Mutations in a minibinder against an N-acetyltransferase domain-containing protein

The target is an N-acetyltransferase domain-containing protein.

Target sequence: MITYEWRGRFENVEVNVLHAEGFDHPVLDRDDWWAQVNRHSLGWVCARQDDELVGFVNVAWDGACHAFVLDTLVTSAVRRRGVGRQLIVHATEHARAAGCEWLHVDFDPHLRPFYFDSCGFRPTDAGLIALR

Starting binder, our initial reference: SSGSSEELSKEELEKKAKELDAKLDELAKMYIEQIINAKGGDSEEAKKRAIKVVKSNYKNRKEALKEALERAIKEDLPLEQKLQILENAKRGI

Predicted starting complex, target first:
Amino acid sequence: MITYEWRGRFENVEVNVLHAEGFDHPVLDRDDWWAQVNRHSLGWVCARQDDELVGFVNVAWDGACHAFVLDTLVTSAVRRRGVGRQLIVHATEHARAAGCEWLHVDFDPHLRPFYFDSCGFRPTDAGLIALR
Amino acid sequence: SSGSSEELSKEELEKKAKELDAKLDELAKMYIEQIINAKGGDSEEAKKRAIKVVKSNYKNRKEALKEALERAIKEDLPLEQKLQILENAKRGI
């Protein structure tokens, strides 16, 4: 049974493992996830199976009307069980409760079925400028 | 050797899959060592939970590779699909 907790407790290594899998890189010894989300995010969602963190989403915001889905991570062991969709459902519900008018996301094209069809994001034009 | 440029034999596919299976074991070991040696102030309980996630993930990737290989051989899938199976295994599927 997978549980979902808005602003749930986590330790940085648990997110580091999910991030390494999601972006196919070594597990980084990053020690600031907890501090970063508490300082800059509206919230986050922890998905746990038993005590294991199996999914995570970070929801940044402007402090007002706009929230932004960042770092949607789901371990492959629980993919195709709707964990990613449920992470977004919880993010949407809490952003709405916080008074946001829009929840934003951007993503690589292969994720269109997930974000548009499964999660219900409205297509729009978006752009990125690389700063490095 | 001329005909094999457009086909992967069963033996070649199985050999490449074994190499990838062994690489997955090495990656799992590497990630577990990185978790054990992490200096970010994480509790031992959180490290144990993270290690279980890594083990489950790599077990799932190995099973998926085995199942995809078995299907590719049984159905004699085209070269492009055989190559996609190997590429997916490299990214952890």

Every structure and every change in binding described here is a computed prediction, not a measurement.

1. How would S to N at position 43 and A to I at position 50 change the binder's interaction with the target? Prediction: They would weaken it greatly. In the reference, loop residue S43 hydrogen-bonds to target E11, and A50 in helix 2 rests against target V13. The mutant has no reliable placement on the target. Isoleucine may crowd V13, or asparagine may fit E11 poorly, but this pair cannot tell us which.

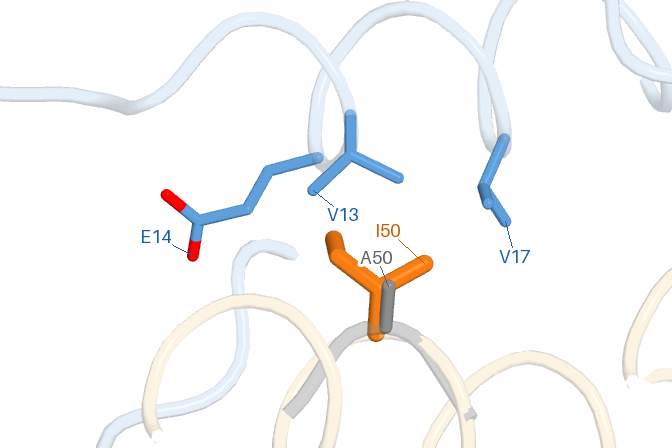
A to I at position 50 near target V13, E14 and V17, with the old side chain gray, the new one orange and target residues blue. The close-ups each come from a single predicted structure, whose polar contacts are dashed; some don't hold up in repeat predictions, and the text doesn't count them.

2. Are I to L at position 35 and K to R at position 47 likely to make the binder stickier toward the target? Prediction: No, likely far less sticky. Binder I35 in helix 1 makes hydrophobic contact with target V13 and V17, while K47 only grazes V13. Both mutations preserve chemical class, yet no dependable complex emerges. Perhaps the valines need isoleucine's particular branching, though the arginine could also be responsible.

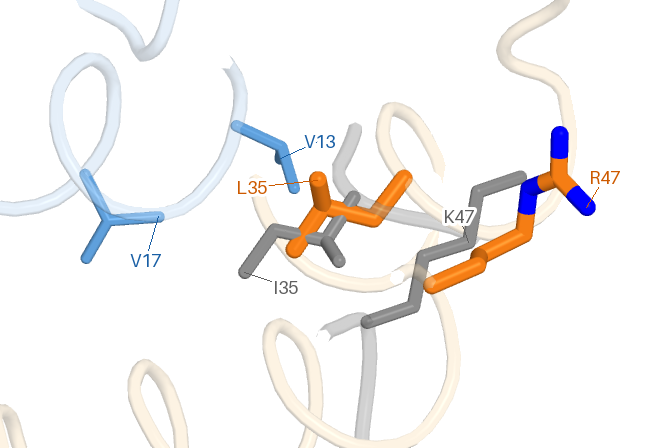
I to L at position 35 and K to R at position 47, with target V13 and V17.

3. Could D to F at position 42 and K to E at position 52 weaken the interaction? Prediction: Yes, they likely weaken it severely. Binder D42 hydrogen-bonds to the backbone of target N12 and V13, and binder K52 lies against target E52. Where the mutant sits is uncertain. A phenylalanine side chain cannot form those hydrogen bonds, and the new glutamate may repel the target's.

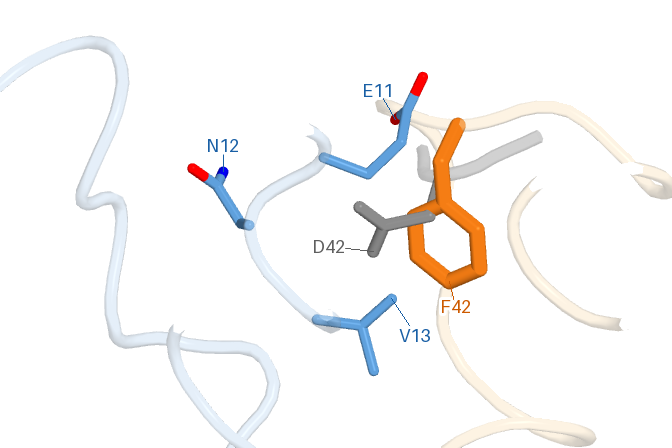
D to F at position 42, with target E11, N12 and V13.

4. What would D to F at position 42, R to K at position 49 and A to L at position 50 do to binding? Prediction: They would weaken it sharply. Binder R49 forms a salt bridge with target E14 and touches target D51, while D42 and A50 both meet target V13. Lysine keeps the charge but shortens the reach, and the other mutations add bulk beside V13. With no trustworthy complex to inspect, all three remain suspects.

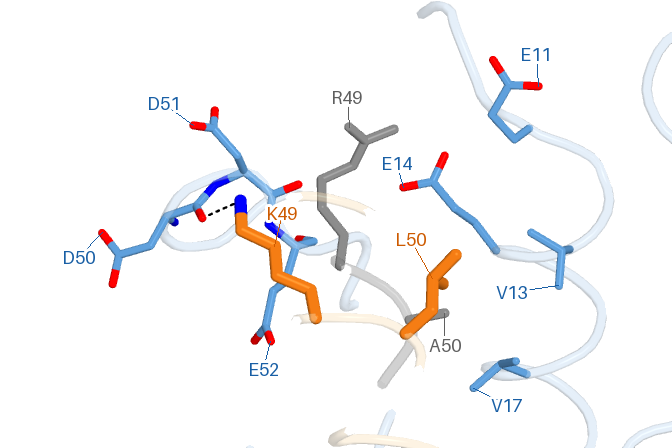
R to K at position 49 and A to L at position 50, with target V13, E14, V17 and D51.

5. Is V to K at position 53 likely to make the binder stickier? Prediction: No, likely much less sticky. Binder V53 sits against target E52, so a positive charge might look attractive. Yet this mutation alone leaves the binder without a well-defined position. Target V17 and L18 are also nearby, suggesting that a compact hydrophobic side chain suits this spot better than a long, charged one.

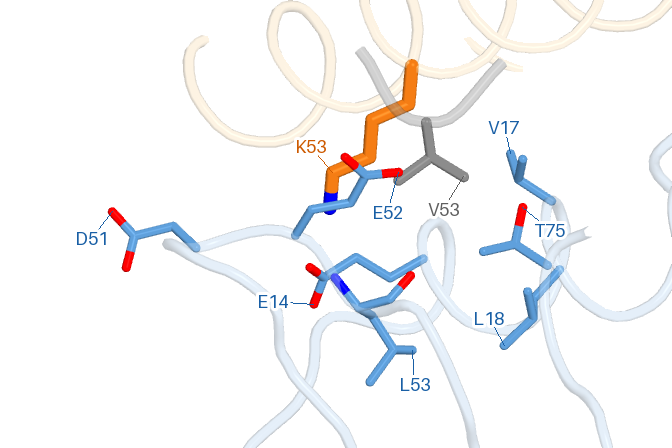
V to K at position 53, with target V17, L18, E52 and T75.

6. Could Q to G at position 34, D to F at position 42 and K to D at position 52 weaken the interaction? Prediction: Yes, likely by a large margin. Binder Q34 touches target V27 and hydrogen-bonds to its backbone. Glycine removes that side chain and may loosen helix 1. The mutant, which cannot be placed reliably, also gives up D42's hydrogen-bonding group and brings an acid toward target E52.

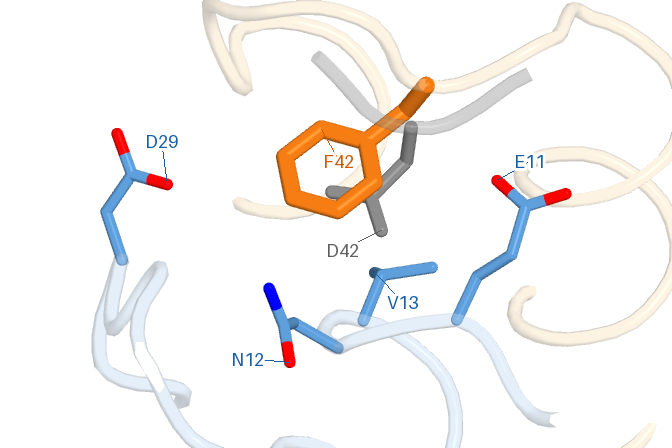
D to F at position 42, with target E11, N12, V13 and D29.

7. How would A to W at position 50 change the interaction? Prediction: It would weaken it greatly. Binder A50 meets target V13 with just a methyl group, and no convincing complex forms with tryptophan there. The surfaces probably approach too closely for a large ring. Crowding would also fit the earlier isoleucine and leucine mutants, although those carry other mutations.

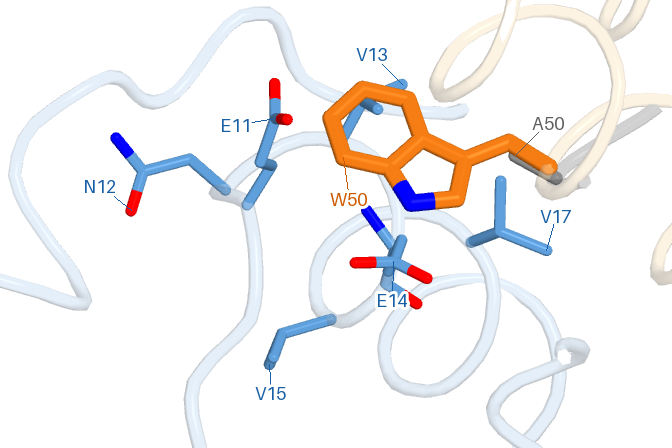
A to W at position 50, with target V13, E14 and V17.

8. Is L to I at position 27 likely to make the binder stickier? Prediction: Yes, likely stickier. Neither side chain at this helix 1 position makes consistent contact with the target. Elsewhere, the binder gains hydrogen bonds from the G40 backbone to target D29 and from N57 to target E21, and V53 now meets target T75. Altered packing within the binder may be responsible, but direct contacts offer no explanation. This mutant becomes the reference.

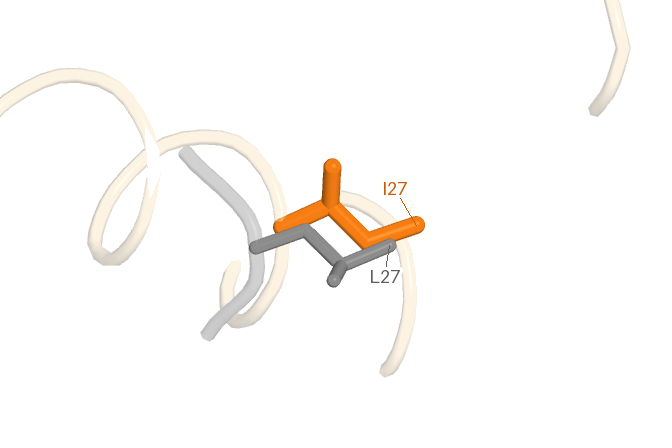
L to I at position 27, with no target residue close enough to show.

9. Could S to K at position 56 and R to N at position 61 weaken the interaction? Prediction: Unlikely; they should strengthen it. Binder S56 only brushes target A77, whereas K56 forms salt bridges with target D50 and E52. Replacing R61 sacrifices a salt bridge to target E21 and a hydrogen bond to target S76, which N61 scarcely reaches, but also removes a positive charge near target R79. Binder M30 and Y31 gain contacts with target P26 and H25, respectively. The new salt bridges plausibly help, though neither mutation is tested alone. Both pass into the reference.

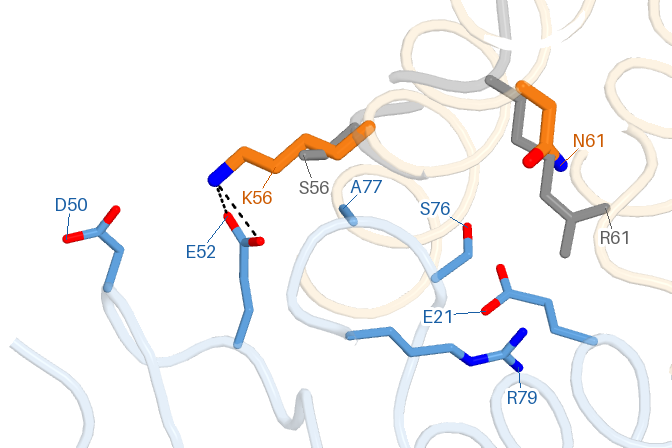
S to K at position 56 and R to N at position 61, with target E21, D50, E52, S76 and R79.

10. How would A to R at position 38 and G to Y at position 40 affect binding? Prediction: They would weaken it substantially. Both binder loop residues lightly touch target D29, and G40 also skims target D31. Arginine might seem suited to those acids, but the mutant finds no clear binding arrangement. The loop may need glycine's flexibility, or may lack room for larger side chains.

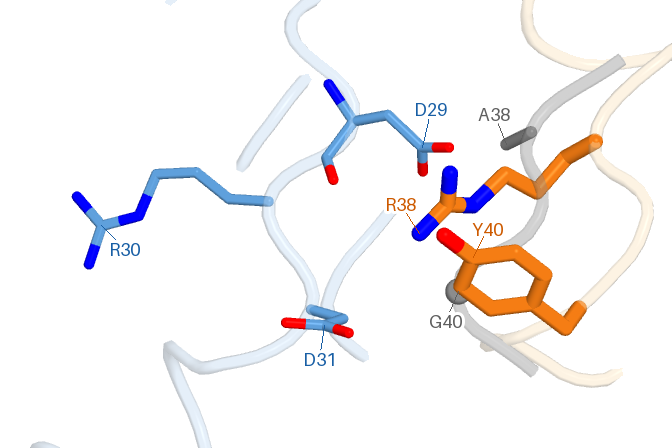
A to R at position 38 and G to Y at position 40, with target D29, R30 and D31.

11. Is R to K at position 49, on its own, likely to make the binder stickier? Prediction: No, likely far less sticky. Binder R49 forms a salt bridge with target E14 and a hydrogen bond to the backbone of target D51, while K49 holds no lasting contact. The binder shifts, and its Y31, V54 and K56 lose their packing against target H25, V17 and E52, respectively. Charge alone seems insufficient: arginine's longer, forked side chain can probably link partners that lysine cannot.

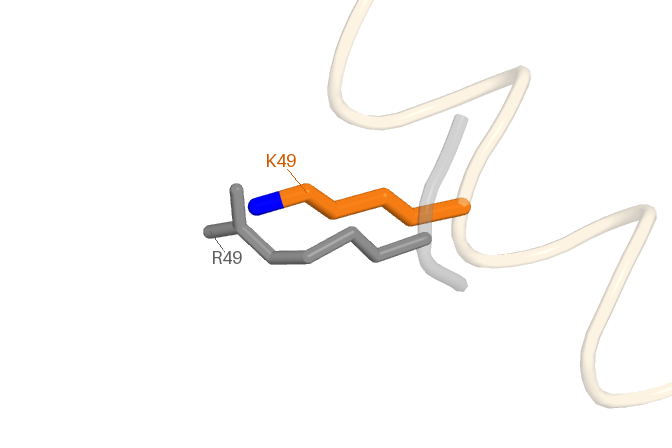
R to K at position 49, with no target residue near enough to draw.

12. Could Q to D at position 34 and I to Q at position 93 weaken the interaction? Prediction: Yes, they likely weaken it greatly. Binder Q34 lies against target P26 and V27 and hydrogen-bonds to the V27 backbone, while the terminal I93 touches target H110. The mutant's placement is unresolved. Aspartate is shorter and lacks glutamine's hydrogen-bond donor, which may matter, but so may the loss of a hydrophobic side chain at the terminus.

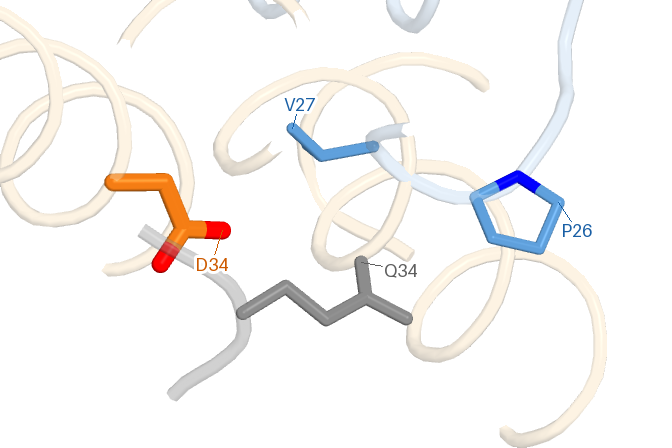
Q to D at position 34, with target P26 and V27.

13. How would A to K at position 38 and V to R at position 53 change the interaction? Prediction: They would make it much weaker. Binder V53 nestles against target E52 and T75, whereas A38 hardly reaches target D29. No reliable complex results. The earlier lysine mutant makes a long, charged residue at position 53 the natural suspect, although position 38 may contribute.

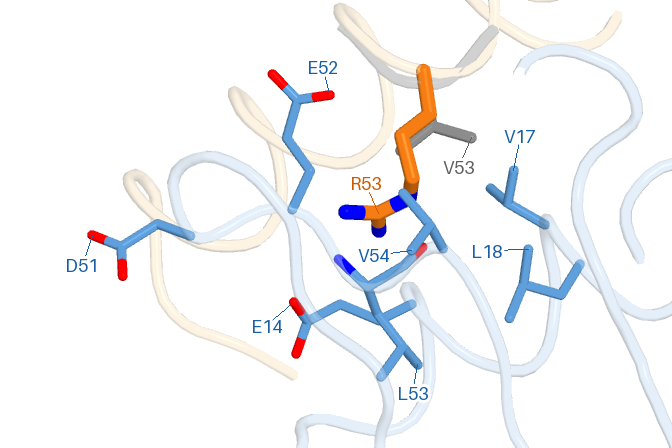
V to R at position 53, with target V17, L18, D51 and E52.

14. Are K to I at position 39, A to I at position 50 and K to R at position 52 likely to make the binder stickier? Prediction: No, likely much less sticky. Binder K39 hydrogen-bonds to target D29 through its backbone, which isoleucine could in principle preserve, and R52 would keep a positive charge beside target E52. Extra bulk at position 50, against target V13, is again a plausible cause, but the mutant's position is too uncertain to assign blame.

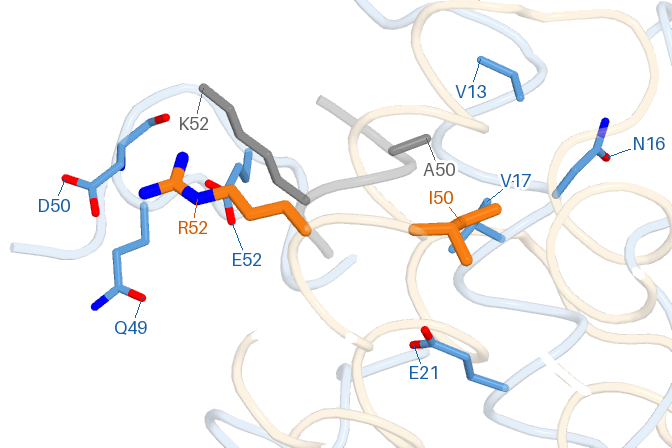
A to I at position 50 and K to R at position 52, with target V13, V17, D50 and E52.

15. Could D to F at position 42, R to Q at position 49 and V to S at position 53 weaken the interaction? Prediction: Yes, likely severely. The binder loses the carboxylate that bonds to the backbone of target N12 and V13, the charge that pairs with target E14, and hydrophobic surface facing target E52 and T75. Any of these losses could explain why no credible complex appears.

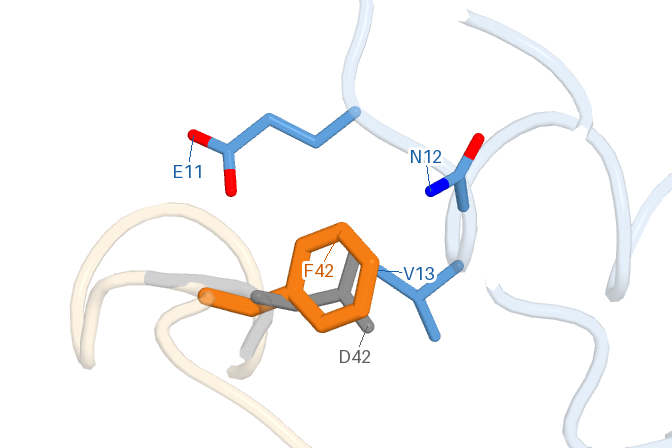
D to F at position 42, beside target E11, N12 and V13.

16. How would Y to R at position 31, N to H at position 60 and N to R at position 61 change the interaction? Prediction: They would strengthen it. Binder R31 keeps tyrosine's hydrogen bonds to the backbone of target A20 and H25, but no longer packs against target E21, H25 or P26. Like N60, binder H60 touches target A77; it also rests on target S76 and hydrogen-bonds to its backbone. Restoring R61 recovers the salt bridge to target E21. These gains may outweigh the losses, which include binder M30's contact with target P26 and K56's bridge to target D50, but no single mutation can take the credit. All three are kept.

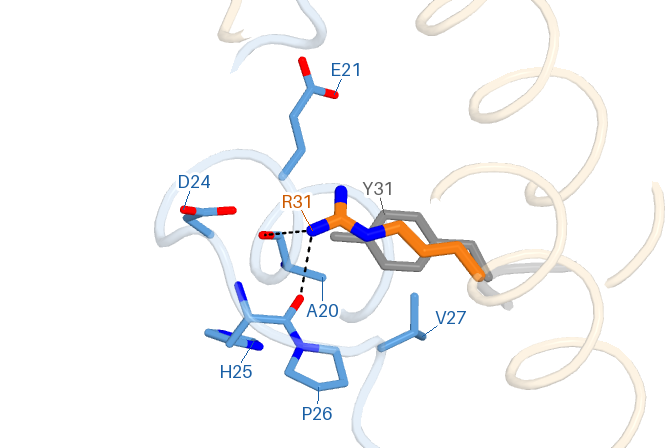
Y to R at position 31, with target A20, E21, H25, P26 and V27.

This last mutant is the best overall, with far stronger predicted binding than the start. It carries L to I at position 27, Y to R at position 31, S to K at position 56 and N to H at position 60.

Final binder: SSGSSEELSKEELEKKAKELDAKLDEIAKMRIEQIINAKGGDSEEAKKRAIKVVKKNYKHRKEALKEALERAIKEDLPLEQKLQILENAKRGI

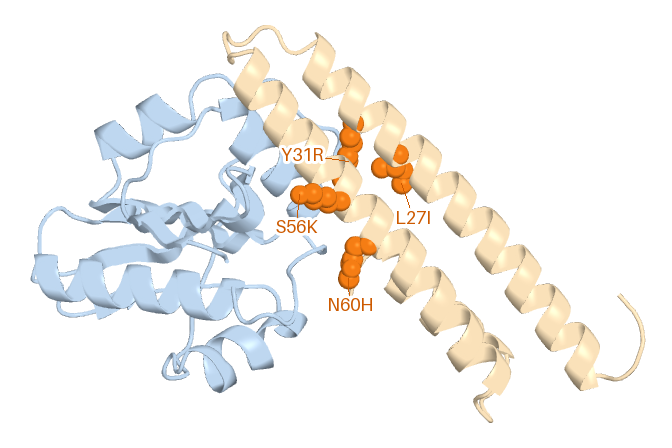
The final complex, with the target pale blue, the binder pale orange and side chains that differ from the start as orange spheres.

So what does this target want from a binder? The predictions favor a close hydrophobic fit over target V13 and V17, supplied by binder I35, A50, V53 and V54. Around that patch, they favor positive side chains reaching the target's acids: R49 to E14 and D51, K56 to E52, and R61 to E21, although one improved mutant lacks R61. Binder R31, Q34, D42 and H60 supply hydrogen bonds to the target's backbone, and isoleucine is preferred to leucine at position 27, away from the contact surface.

The predictions argue most directly against tryptophan at binder position 50 and lysine at 49 or 53. Combined mutants suggest, less firmly, keeping position 50 small, retaining Q34, I35, D42 and S43, and avoiding acids at 52 or bulky residues at 38 and 40.